Variants of a minibinder against a CRM domain-containing protein

The target was a CRM domain-containing protein, with the sequence MLSGKQKRFLRSMANGLQPIFQVGKGGVNENMVTQIAEALEVRELIKVSILQNCDENKDDVARALATGAKAQVVQVIGSVIVLYKESKENKEIKLP

The starting binder was MSIHQRLFRRYNRILRRMKRIRRRMREEGSTPELRRQMREALQQLRQVAQGMKEQGMYNQFFERELQDFKRVLQ

Predicted starting complex, target first:
């Protein structure tokens, strides 16, 4: 689990990111979770946007993605979710 | 699997390979073979990026990322 200091560090890094994945009509499904897990293995820290046509609650979306991808939710703000998972192959982020 | 999903998966797969090549360049030196592998991967990434642009999936973040890897070869 991430400490409060680690989450603040990751939020600061996330300010420089733009969403690379969108959750839209239909919400979260297994293929999407697989894609998020693959993206996290490459990048460790990603932003996901929730489109206006998504009927699911944003906190439910964040929980579903994080649980399925075995990742940590760093931030849920507005229509954006920040997820973190340490990469097994390409660890690049040094947590404090 | 949708066209968006296929493009996103392929982009990430190529990016993973490029990060491995860059790490090897740092550890082993920027050899002609590693530079060739990076050029090949960049060509593949540009093709996927073009598909992503056509689908409205491509933004400035992806473009900066691609440019950062192009600089590795300079």

Structures and binding effects alike were evaluated in silico rather than measured.

The first step combined K19D in helix 1 with F61P in helix 3, and predicted affinity fell. Binder K19 had hydrogen-bonded to the backbone of target V42 and formed a salt bridge with target E92, while F61 had packed against target L17, Q18 and I20. The variant could not be placed reliably. Aspartate may have repelled E92, and proline may have disturbed the hydrogen bond from the binder backbone to Q18.

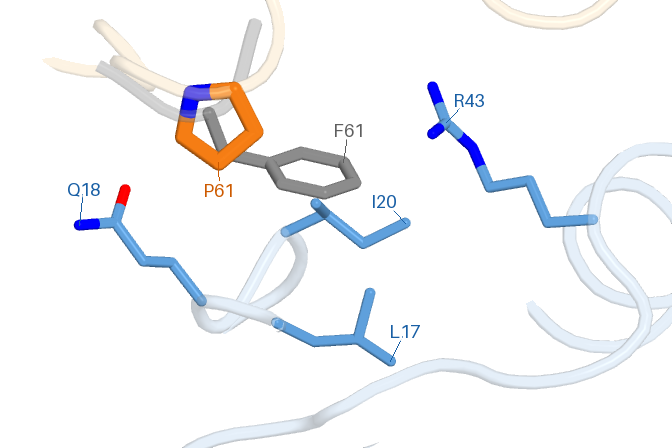
F61P is overlaid on the earlier pose, with the old side chain gray, the new one orange, and target L17, Q18, I20 and R43 blue. Here and below, any dashes link polar atoms that lie close in one sampled model; the description keeps to bonds found in a majority of the models.

R23H, in helix 1, gave a poorer predicted binder than the start. The arginine had hydrogen-bonded to N90 in a target loop. The new contacts were uncertain, but histidine may have been too short to reach that partner.

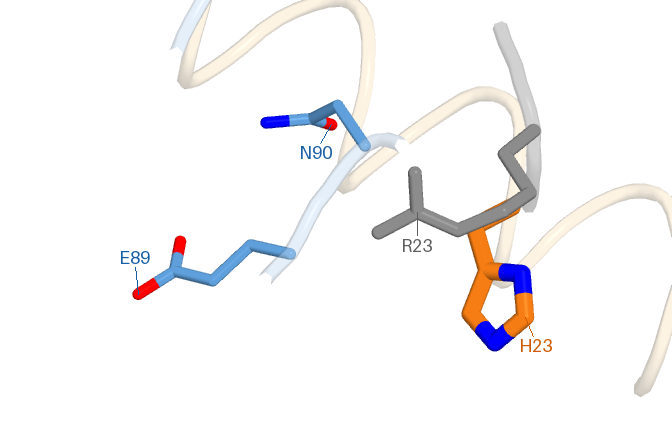
R23H is shown beside target E89 and N90.

With F8I and L15F, both in helix 1, predicted affinity fell sharply. Binder F8 had lain against target I20, F21, Q35 and A39, and L15 against target V42. No dependable complex emerged. Isoleucine may have covered the largely nonpolar patch less well than a ring, or phenylalanine may have crowded V42.

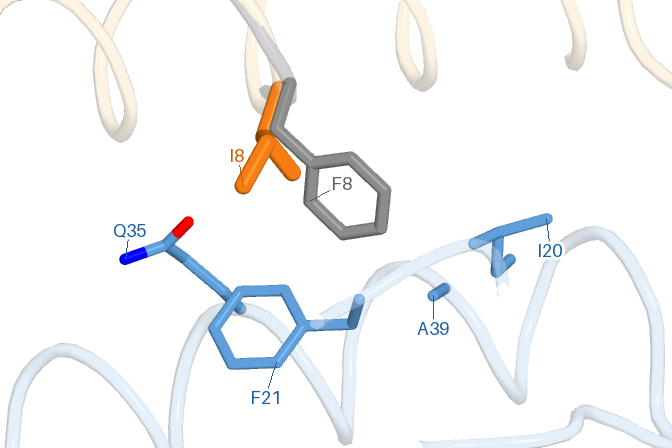
F8I is overlaid on the earlier pose near target I20, F21, Q35 and A39.

The helix 1 pair N12D and L15A underperformed in silico. Binder N12 had rested on target A39, near the contact between L15 and target V42. Placing a charge against that nonpolar surface was a plausible cost, although the binding geometry was unresolved and the changes were not separated.

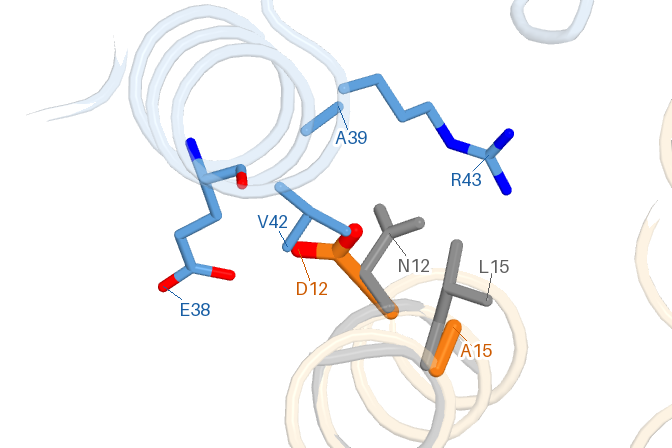
N12D and L15A are overlaid on the earlier pose near target A39, V42 and R43.

Combining K19L with R23M lowered predicted affinity, leaving the start as the incumbent. The variant's placement was doubtful, but neither nonpolar side chain could have reproduced the original salt bridge to target E92 or the hydrogen bonds to target V42 and N90.

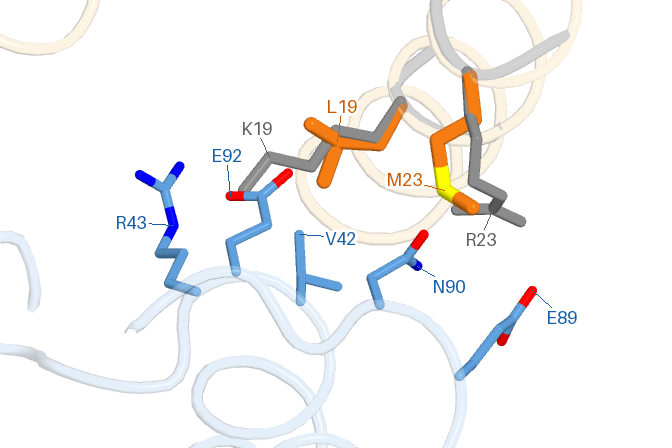
K19L and R23M are overlaid on the earlier pose near target V42, N90 and E92.

R10Q and R16M, both in helix 1, gave a better predicted binder, which became the incumbent. Position 10 made no steady target contact before or after. Binder R16 had packed against target V42, whereas M16 also reached target E41 and N90. Elsewhere, binder K19 gained packing on target E92 and R23 a hydrogen bond to the backbone of target E89, while F8 lost target Q35 and N59 its hydrogen bond to target P19. Methionine's broader packing was a plausible cause, but neither change was isolated.

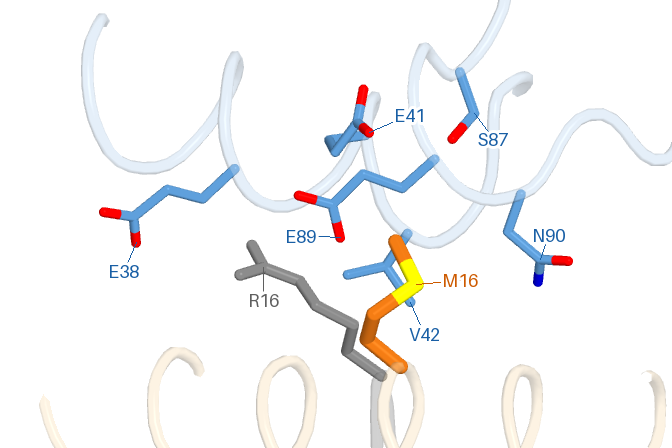
R16M is shown with target E41, V42, E89 and N90.

The next step paired K19V with the loop change N59A, and predicted affinity fell steeply. Binder N59 had only grazed target Q18 and P19, whereas K19 had engaged target V42, N90 and E92. Losing the lysine therefore seemed the likelier cause, though no reliable structure confirmed this.

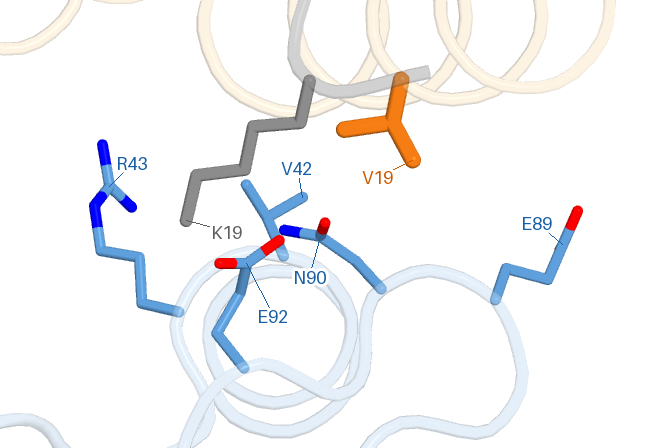
K19V is shown among target V42, N90 and E92.

R9N in helix 1 and F62L in helix 3 produced a much poorer predicted binder. R9 had packed against target Q35 and formed a salt bridge with target E38, and F62 had contacted target I20. The new interface was undetermined, but asparagine lacked the charge for that bridge, and leucine offered less packing surface.

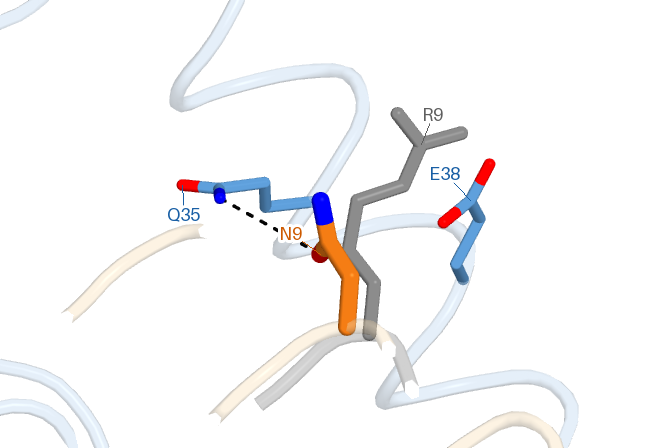
R9N is shown beside target Q35 and E38.

A variant carrying M16R and K19L greatly underperformed in silico, and its orientation on the target was unclear. Restoring arginine probably gave up methionine's wider packing on target E41 and N90, while leucine removed the amino group that had bonded to target V42 and E92.

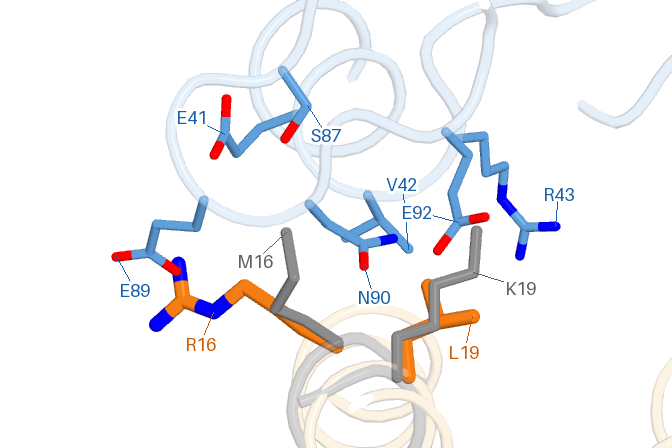
M16R and K19L are shown with target E41, V42, N90 and E92.

When K19R was combined with Q60F in helix 3, predicted affinity fell far below the incumbent's. Binder Q60 had only brushed target Q18, and the new contacts could not be assigned. Arginine kept the charge at position 19, so either its shape fitted poorly between target V42 and E92, or the added ring was disruptive, or perhaps both.

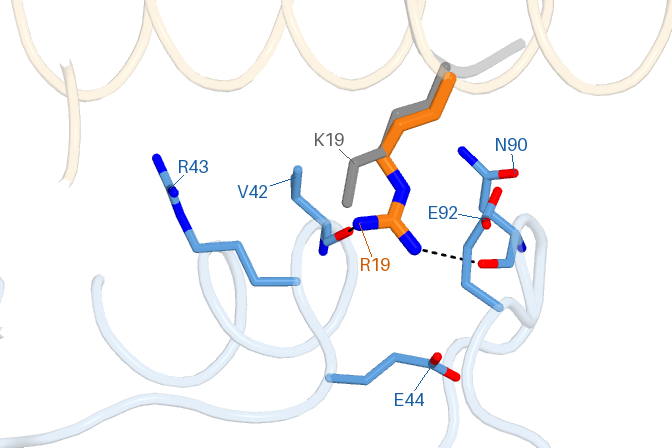
K19R is shown among target V42, E44, N90 and E92.

N12D alone gave a poorer predicted binder. In the incumbent, N12 hydrogen-bonded to target R43; the aspartate formed a salt bridge with R43 and packed against it and target V42. However, binder L15 lost its contact with R43, and F61 lost its backbone hydrogen bond to target Q18 and its packing on target I20. The new charge pair apparently did not compensate.

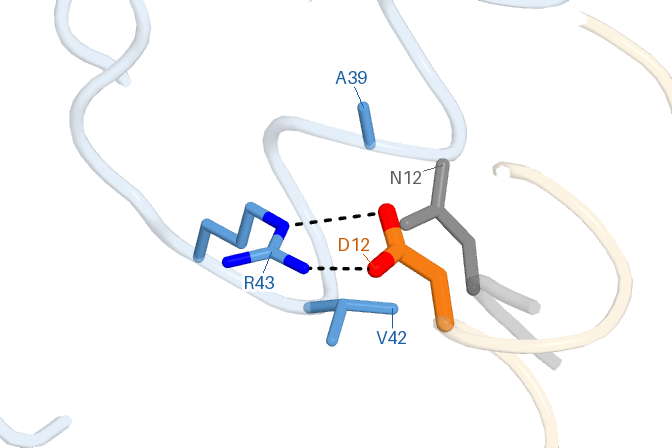
N12D is shown beside target A39, V42 and R43.

With Y11Q and N12D together in helix 1, predicted affinity dropped sharply. Binder Y11 had made only marginal contact with target R43, the hydrogen-bond partner of N12. The variant had no trustworthy placement, and the earlier contacts did not explain the size of the fall.

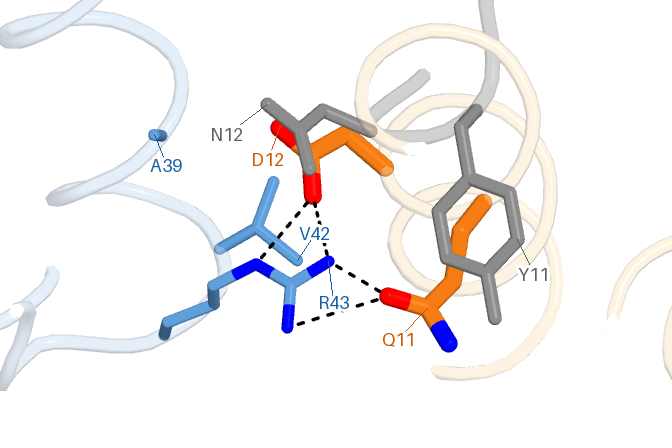
Y11Q and N12D are shown with target A39, V42 and R43.

R23T with F62I underperformed by a wide margin in silico. Binder R23 had hydrogen-bonded to target N90 and the backbone of target E89, while F62 had rested on target I20. Although the resulting complex was uncertain, threonine was probably too short to reach the loop, and isoleucine may have substituted poorly for the ring.

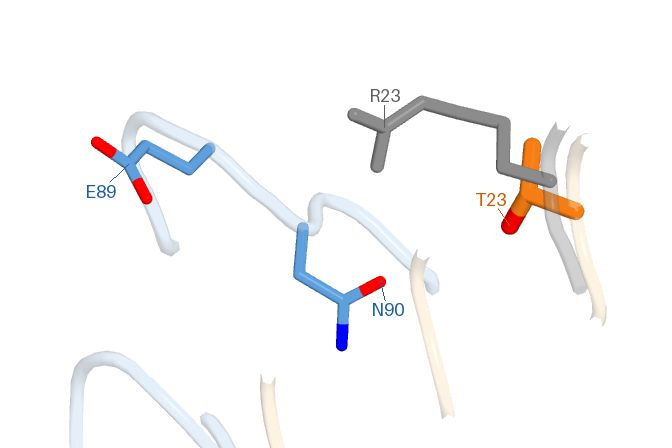
R23T is shown beside target E89 and N90.

Pairing L15A with K19L yielded a far poorer predicted binder, with no settled binding mode. L15 had packed against target V42 and R43, and K19 had supplied polar bonds to target V42 and E92. Every variant that replaced K19 had underperformed, though always alongside a second change.

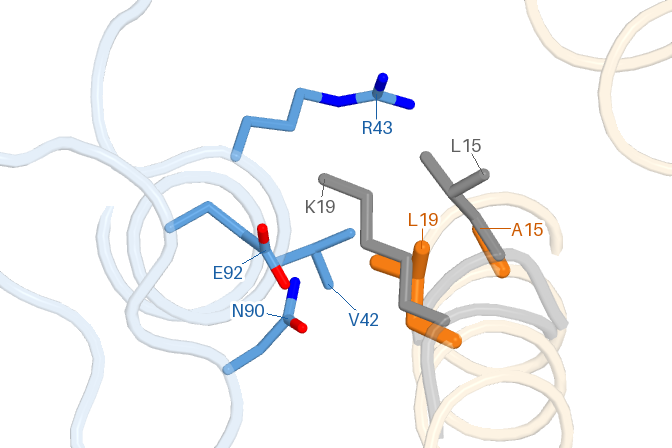
L15A and K19L are shown with target V42, R43, N90 and E92.

With L15M and F61S, predicted affinity rose sharply, and both changes were carried forward. Binder M15 kept contact with target V42 but not R43. S61 gave up the ring's packing on target L17 and I20, stayed against target Q18 and hydrogen-bonded to its backbone. Binder F8, N12 and M16 gained contacts with target Q35, V42 and E89, respectively. The smaller serine may have let the binder settle more favorably, but the credit could not be divided.

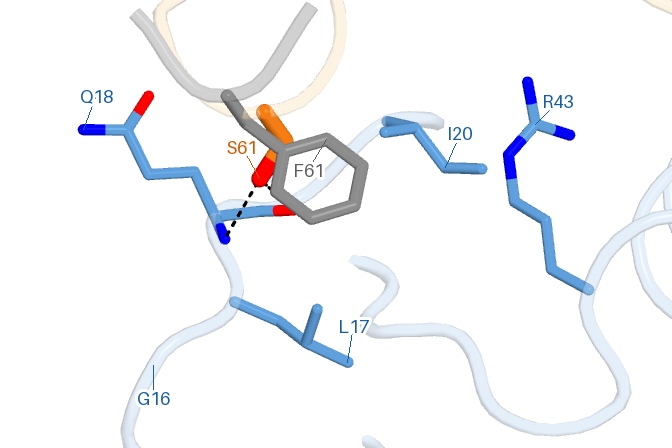
F61S is shown near target L17, Q18, I20 and R43.

The single change M15A outperformed the incumbent in silico and was retained. Methionine had packed against target V42, which alanine scarcely reached, and binder M16 lost its contact with target E89. The contacts did not explain the gain, although relief of crowding was possible. This suggested that the earlier L15A variants had suffered mainly from their accompanying changes.

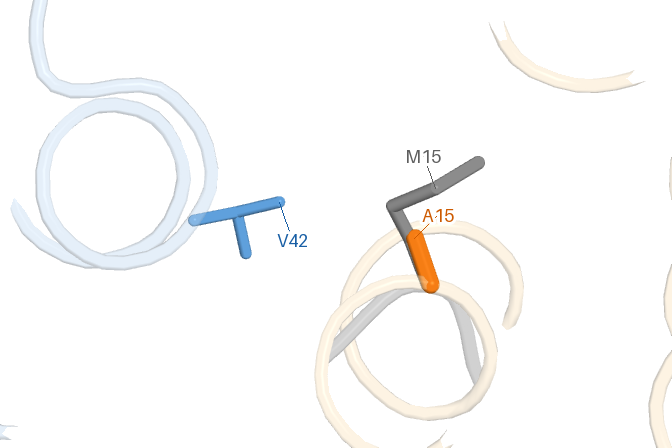
M15A is shown beside target V42.

E65I, in helix 3, left predicted affinity essentially unchanged, and the incumbent was kept. Isoleucine preserved glutamate's packing on target R43 but not its salt bridge. The backbone of binder S61 gained a hydrogen bond to R43, while N12 lost its own and gained packing on target A39. Binder M16 and K19 lost packing on target N90 and E92, respectively. These shifts appeared to cancel.

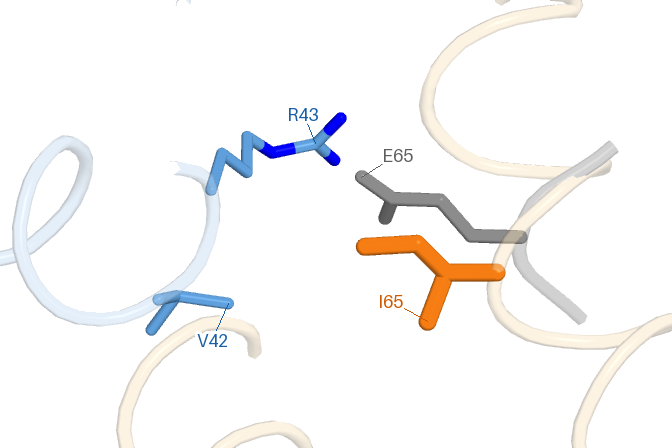
E65I is shown beside target V42 and R43.

The best design carried R10Q, L15A, R16M and F61S relative to the start, and was a far better predicted binder with a confidently modelled interface. Its sequence was MSIHQRLFRQYNRIAMRMKRIRRRMREEGSTPELRRQMREALQQLRQVAQGMKEQGMYNQSFERELQDFKRVLQ

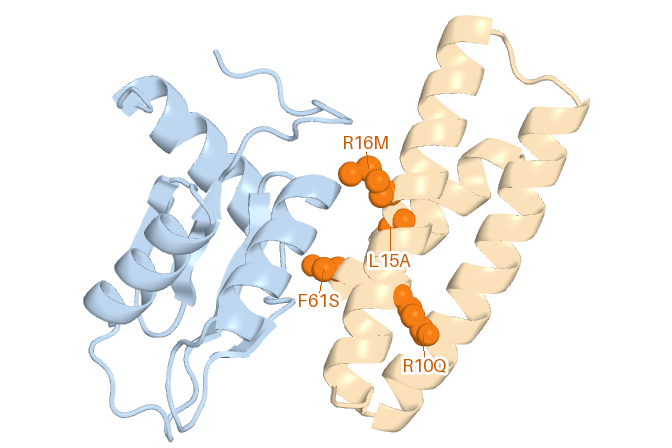
The final complex is shown with the target pale blue, the binder pale orange, and side chains that differ from the start as orange spheres.

Overall, the predictions favored a binder whose helix 1 presented long, positive side chains to the target's acidic loop. Binder K19 bridged target E92 and the V42 backbone, R23 hydrogen-bonded to target E89 and N90, and the unvaried R20 and R22 paired with E89 and E92. Further along the interface, binder R9 paired with target E38, aromatic F8 and F62 covered target I20, and M16 packed around target V42. Support for most of these came from contacts and paired changes.

The predictions also favored neutral asparagine at binder position 12 beside target R43, a small side chain at 15, and probably a small hydrogen-bonding residue at 61 facing target Q18. Position 65 accepted either glutamate or isoleucine. They disfavored aspartate at 12 and shorter residues at 23 and, on paired evidence only, replacing K19 or R9 or removing the rings at 8 and 62.